Client: The target is an L-amino acid ligase C-terminal domain-containing protein from Chloroflexota: MILRHAIGEEVQSVERDTYAAGVMMIPIPSAGMLKAVKGVEEAEAVPLITGVEITAQLHHLLVPLPEGASYLGFIFARGDTPEAVEEAIRQAHSRLHFEIRREIPVLSMR

My starting nanobody, numbered sequentially, is: DVQLVESGGGLVQPGGSLRLSCAASESVLSGSSVAWYRQGPGEQRELVAVINRRGNLVYADSVKGRFTISRDNAKNMVYLLMSNLRPEDTAVYYCNRMNRDPWGQGTQVTVSS

Co-folded model of the target and the binder:
């Protein structure tokens, strides 16, 4: 809810209180090198999605929590109910494909 | 390497209000998704509120209806207005660009009955 006391206006916060909104912090599923991200346009096209922000960088090493401190990105949605928002986020997440190549231990190579 | 600085915390009675401020050393907050987090004693840091780059607002259920996140692009500031505070809101509050290092020192909010 946004409390507004813009001069003479007492109802601005009601507009934000009449909708549900959500965000997913996209978890890193395994350690490895990020090779590709696909499906962003498809994810953005899912109804109710208000943003897909990919923050992980290609060709950088991914470290899952708790050792890491980052995410692959974020998915935002807004809608009439929390259930619709959560479903939209799950659909958008299912459209994203992160190609991660597992780390090969250097000590095992000659 | 952008440092975010939290301020505005303090001691307040239950039912009171505080406004926390988040400042950046550079004009980066207007183009970023910014969140407030809080961490109580011995607890994990938890997400409280988010404002994304497009102005979409998200709140944790525990604070929805009582807390308001906002951004002032002209001042490069993000705020958290906390109303109707409860003892369980006692925590160190941090602003961050969506869980990115480095974290600031935070600002302590203490709600004591």
């Amino acid at each position: 809810m946004i409390l507004r006391h813009a001069i003479g206006e007492e109802v601005q916060s009601v507009e934000r209180d009449t909708y549900a909104a959500g965000v997913m912090m996209i978890p890193i599923p395994s350690a490895g090198m990020l090779k590709a991200v696909k499906g962003v346009e498809e994810a953005e096209a899912v109804p109710l999605i208000t943003g897909v922000e990919i923050t992980a960088q290609l060709h950088h090493l991914l470290v899952p929590l708790p050792e890491g401190a980052s995410y692959l990105g974020f998915i935002f949605a807004r809608g009439d109910t929390p259930e619709a928002v959560e479903e939209a986020i799950r659909q958008a997440h299912s459209r994203l494909h992160f190609e991660i190549r597992r780390e090969i231990p250097v000590l095992s190579m000659r | 390497d952008v440092q975010l600085v939290e301020s505005g915390g303090g001691l307040v009675q239950p039912g009171g209000s505080l406004r926390l401020s988040c400042a950046a050393s550079e004009s980066v907050l207007s183009g970023s998704s910014v969140a407030w987090y809080r961490q109580g004693p011995g607890e994990q840091r938890e997400l409280v509120a988010v404002i994304n780059r497009r102005g979409n607002l998200v709140y944790a259920d525990s604070v929805k209806g009582r807390f308001t996140i906002s951004r002032d692009n002209a001042k490069n500031m993000v705020y958290l207005l906390m109303s109707n505070l409860r003892p369980e809101d006692t925590a160190v509050y941090y602003c961050n660009r969506m869980n990115r290092d480095p974290w600031g020192q935070g600002t302590q909010v203490t709600v004591s009955s």

Consultant: All structures and binding outcomes here are computed predictions, not measurements.

Client: The first candidate has V58->I and Y59->M in the binder's CDR2. I need something at least as good as the start. Does it clear that bar?

Consultant: The start has no reliable pose, so neither old residue has known contacts. The candidate is predicted to fall short, and it is no easier to place on the target.

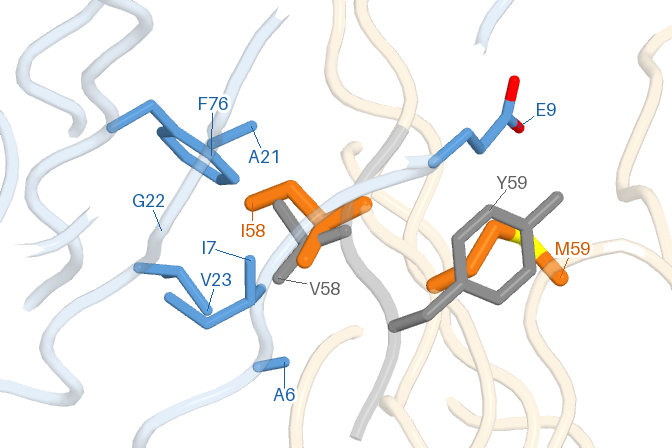
V58->I and Y59->M near target A21, G22, V23 and F76, with old side chains gray, new ones orange and target residues blue. Each close-up shows one of several predicted models, with close polar atoms joined by dashes; a bond that most other predictions lack is treated as absent in the text.

Client: Would S33->K in CDR1, with Y59->Q, count as affinity-maturing?

Consultant: No, predicted affinity erodes. The binder remains unplaced with these long polar side chains, so contacts offer no explanation.

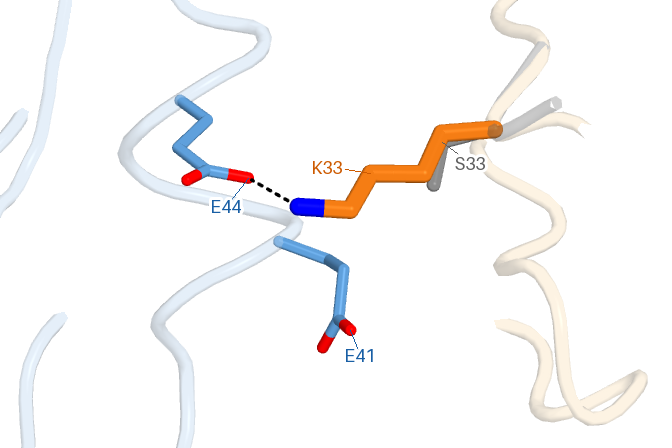
Overlay of S33->K with target E41 and E44.

Client: How would you characterise S33->A with the CDR2 mutations R54->K and L57->K?

Consultant: As impaired binding, in the prediction. The set removes a hydroxyl and adds a positive charge, but no dependable binding mode emerges.

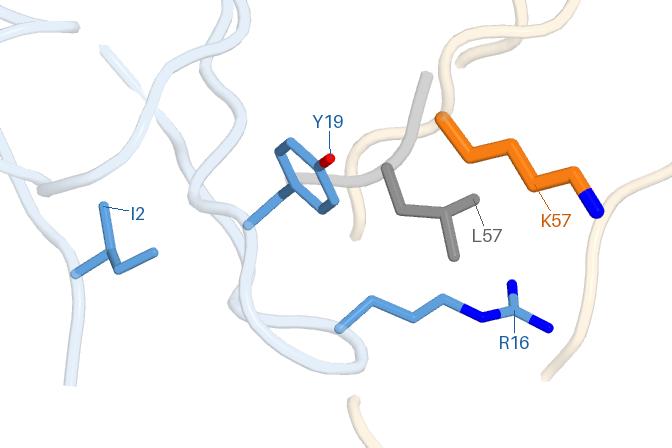
L57->K with target I2, R16 and Y19.

Client: Would R53->Y, N56->P and L57->F, all in CDR2, compromise the hold?

Consultant: Yes, the modelled hold is weaker than the start's. Proline restricts the backbone and the aromatics add bulk, but without a credible pose I cannot blame either.

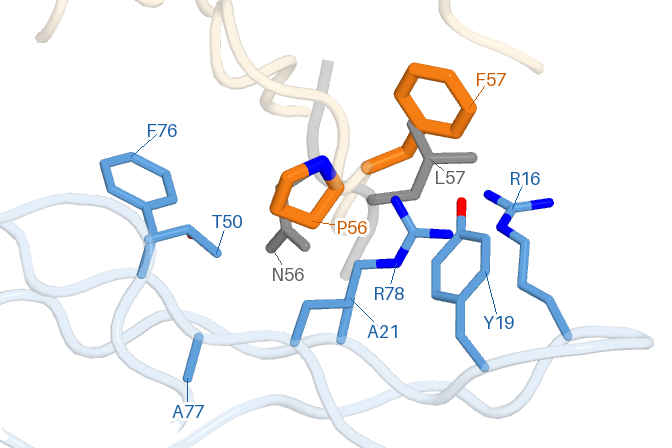
L57->F and N56->P with target R16, Y19, A21 and F76.

Client: With S33->W, L57->V and, in CDR3, N99->L, would the binder hold more firmly?

Consultant: No, less firmly, by prediction. The added hydrophobic surface finds no well-defined place on the target.

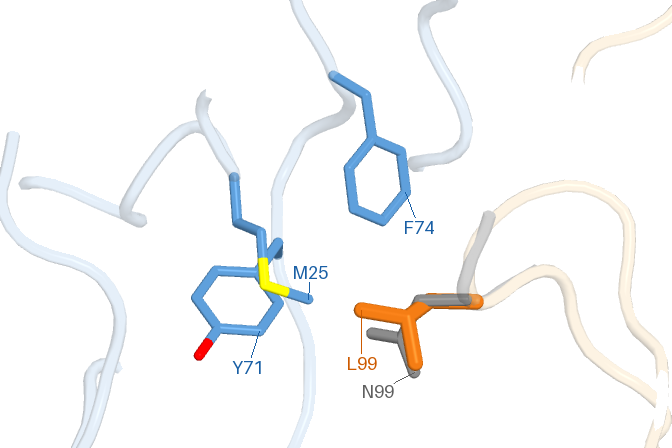
Overlay of N99->L with target M25, Y71 and F74.

Client: Are R53->W, N56->I and L57->D together enhancing, neutral or detrimental?

Consultant: Detrimental to computed affinity. The pose is still uncertain and the cause unclear, so the start remains the best design so far.

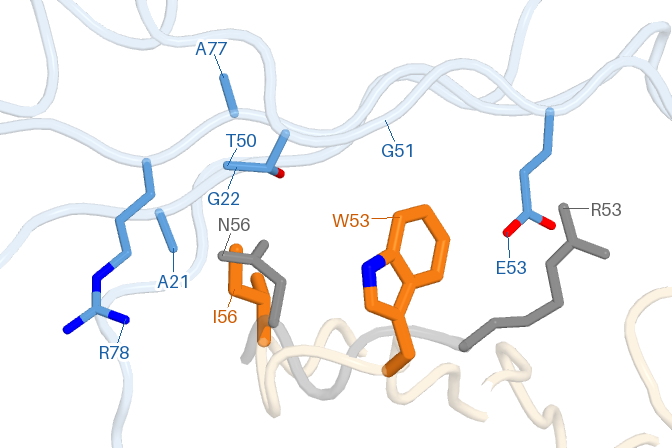
N56->I and R53->W with target A21, T50, E53 and R78.

Client: Take N56->L, Y59->L and, in CDR3, M98->L. Does that candidate match the start?

Consultant: It is predicted to surpass it by a wide margin, and a credible pose appears. Binder L56 rests against target A21, F76 and R78, while binder L98 meets target E53, T55, F74 and F76. Binder L59 makes no consistent contact. The leucines at 56 and 98 plausibly cover nonpolar surface on the target's strands, though the mutations arrive together and share the credit. All three carry forward.

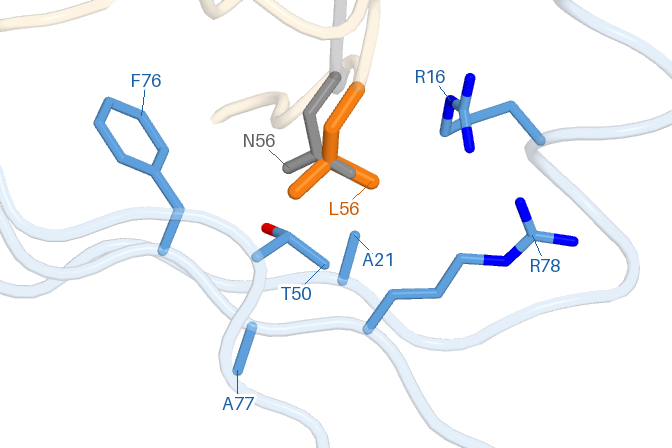
N56->L with target A21, F76 and R78.

Client: In that design, binder L57 grazes target A21, and binder N99 touches target F74 and hydrogen-bonds to the A69 backbone. Would L57->W with N99->F mature affinity?

Consultant: Yes, predicted affinity improves, and both are kept. Binder W57 still only brushes A21, but F99 lies against target A69, S70, Y71 and F74. A ring beside two target aromatics may be worth more than the lost hydrogen bond. The pose also shifts: binder V50 gains target V23 and binder R100 gains T55, while binder R53 loses packing on E53 and L56 leaves F76. The benefit may therefore be spread out.

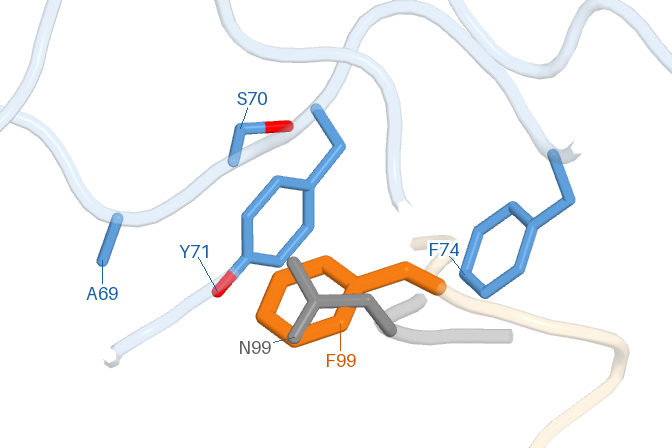
N99->F with target A69, S70, Y71 and F74.

Client: Besides F99 at that patch, binder S33 hydrogen-bonds to target E53, and binder R54 skims target T50. What is the outcome of S33->R, R54->K and F99->R?

Consultant: Severely impaired binding is predicted, with no trustworthy pose left. Putting a charge where the ring sat is a plausible cause, although the bulkier residue at 33 could contribute.

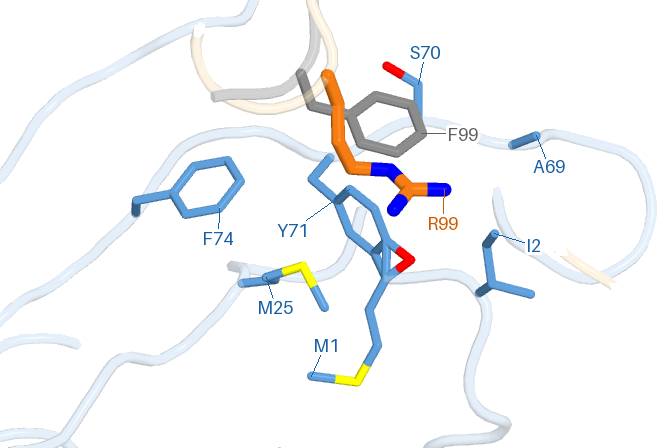
Overlay of F99->R with target A69, S70, Y71 and F74.

Client: Binder N52 sits against target F76, R53 forms a salt bridge with target E53, and R54 is at the edge of T50. Would N52->Q, R53->K and R54->G compromise the hold?

Consultant: Unlikely; the modelled hold tightens, making this the best design so far. Binder Q52 keeps F76, packs against target T50 and hydrogen-bonds to both its side chain and backbone. Glutamine's extra carbon probably supplies the reach. Binder K53 and G54 make no lasting contact, so the salt bridge appears dispensable here. Binder framework residue Q44 also gains a hydrogen bond to the target's G68 backbone.

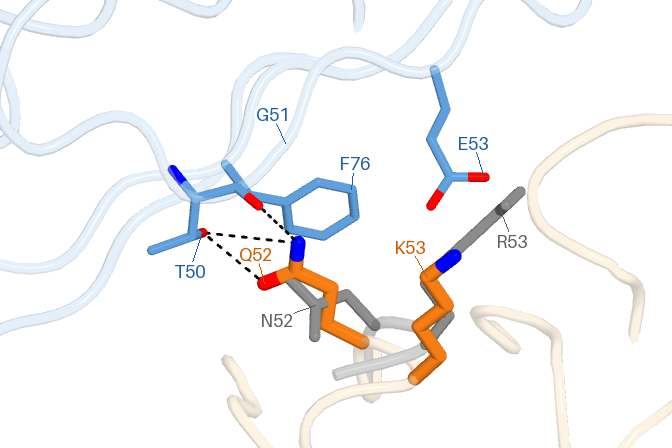
N52->Q and R53->K with target T50, E53 and F76.

Client: So Q52 engages T50 and F76, K53 is free, and L98 covers E53, T55, F74 and F76. With Q52->N, K53->R and L98->M, would the binder hold more firmly?

Consultant: No, far less firmly in the prediction, and the pose becomes unreliable. An earlier design docked with N52 and R53, which points suspicion at 98, where branched leucine may fit better than flexible methionine. That design also had R54, however, so the comparison is imperfect.

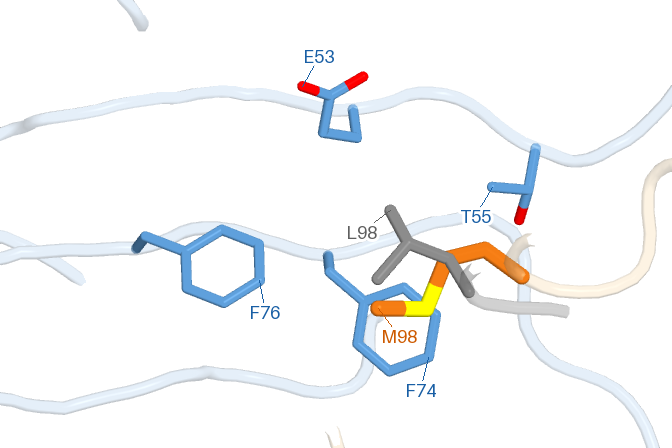
L98->M with target E53, T55, F74 and F76.

Client: In CDR3, L98 and F99 share target F74, and R100 leans on target T55. How do you classify L98->H, F99->L and R100->L?

Consultant: Strongly detrimental to predicted affinity. No convincing pose survives. Polar histidine may suit the F74 and F76 surface poorly, but three neighbouring contact residues change at once.

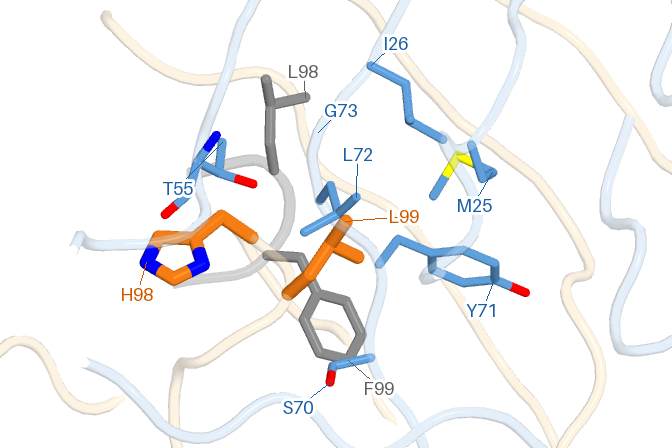
F99->L and L98->H with target M25, T55, S70 and Y71.

Client: Binder L56 now lies against target Y19, A21 and R78, and F99 against A69, S70, Y71 and F74. Does L56->D with F99->L at least equal the best design so far?

Consultant: No, it is predicted to fall far short. Binder D56 forms a salt bridge with R78 and a hydrogen bond to Y19, but gives up A21. L99 keeps its neighbours except A69. The pose shifts, costing the Q44 bond to target G68 and the packing of Q52 on T50 and R100 on T55. The new polar pairs apparently cannot repay the lost fit, perhaps because exposed charges are already well satisfied by water.

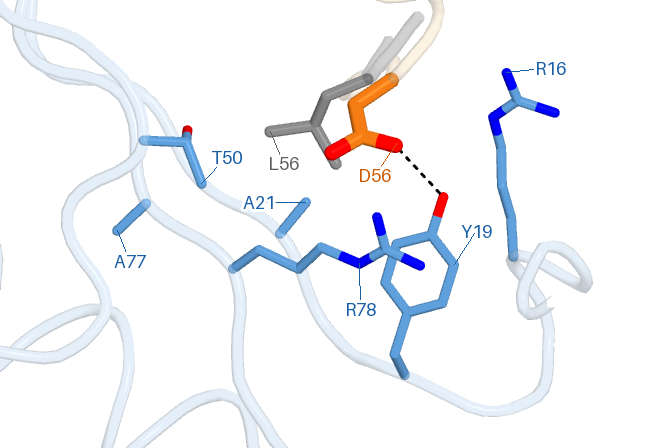
L56->D with target Y19, A21 and R78.

Client: Binder S33 bonds to target E53, L59 has a backbone-to-backbone hydrogen bond with target I2, and F99 occupies its patch. Would S33->R, L59->Y and F99->H be affinity-maturing?

Consultant: No, computed affinity erodes sharply. Binder R33 touches target F76, and both R33 and R100 form salt bridges with E53. H99 bonds to the A69 backbone and stays against S70, Y71 and F74. But Y59 loses I2, and in the shifted pose Q44 loses its G68 bond while Q52 loses its packing and backbone bond at T50. Those scattered losses seem to outweigh the added charge pairs.

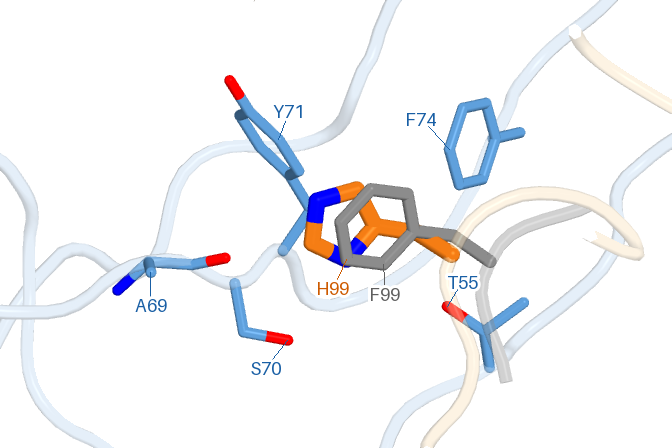
F99->H with target A69, S70, Y71 and F74.

Client: Binder V50 contacts target V23 and F76, L59 pairs with I2, and R100 meets T55. How would you describe V50->D, L59->I and R100->K?

Consultant: As heavily impaired binding in the model, with no dependable pose. The latter two mutations are conservative, so my main suspect is D50, whose charge would be costly to bury against valine and phenylalanine.

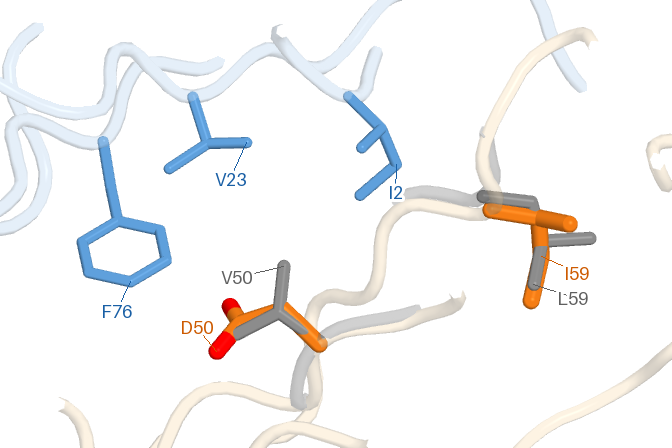
Overlay of V50->D and L59->I with target I2, V23 and F76.

Client: Binder V50, L98 and F99 between them cover target V23, Y71, F74 and F76. Would V50->S, L98->P and F99->D compromise the hold?

Consultant: Yes, the predicted hold is far weaker, and the binder can no longer be placed reliably. Three hydrophobic contact residues are replaced together, and proline may also distort CDR3.

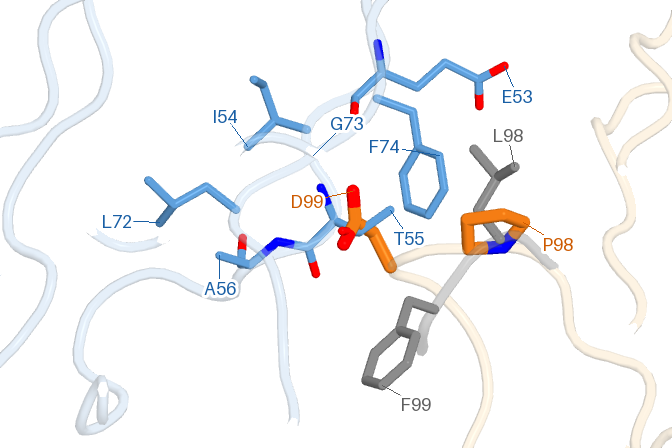
Overlay of L98->P and F99->D with target E53, T55 and F74.

Client: Which design is best overall?

Consultant: The one carrying N52->Q, R53->K, R54->G, N56->L, L57->W, Y59->L, M98->L and N99->F. It is predicted to bind far better than the start, with moderate confidence in its interface. Its sequence is: DVQLVESGGGLVQPGGSLRLSCAASESVLSGSSVAWYRQGPGEQRELVAVIQKGGLWVLADSVKGRFTISRDNAKNMVYLLMSNLRPEDTAVYYCNRLFRDPWGQGTQVTVSS

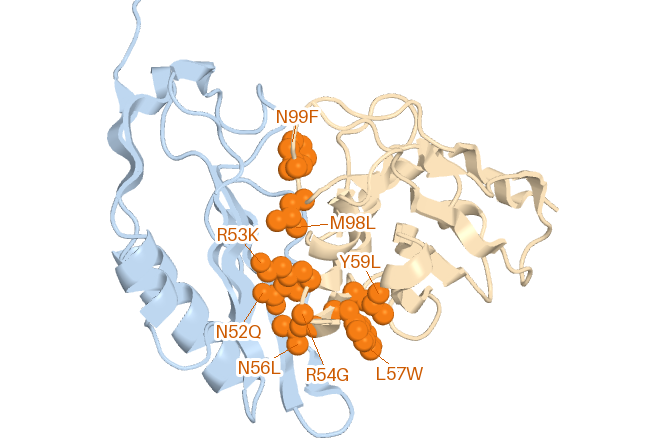
The final complex, with the target pale blue, the binder pale orange and side chains that differ from the start as orange spheres.

Client: What does this target want from a binder?

Consultant: The predictions favor hydrophobic coverage of its strands and the adjoining loop. That means leucine at binder 98 over target F74 and F76, phenylalanine at 99 beside Y71 and F74, and leucine at 56 against Y19, A21 and R78. Unchanged binder residues extend that surface: V50 on target V23 and F76, L47 on M25, and V58 on M1, I2 and A21 to V23.

Around it, they favor well-placed hydrogen bonds: binder Q52 to target T50, S33 to E53, Q44 to the P66 and G68 backbone, and the backbones of W57 and L59 to R16 and I2 respectively.

They disfavor candidates that put charges at binder 50, 56 or 99, replace L98, or gain salt bridges at the expense of packing. Since every candidate combines mutations, these preferences are inferences from whole sets.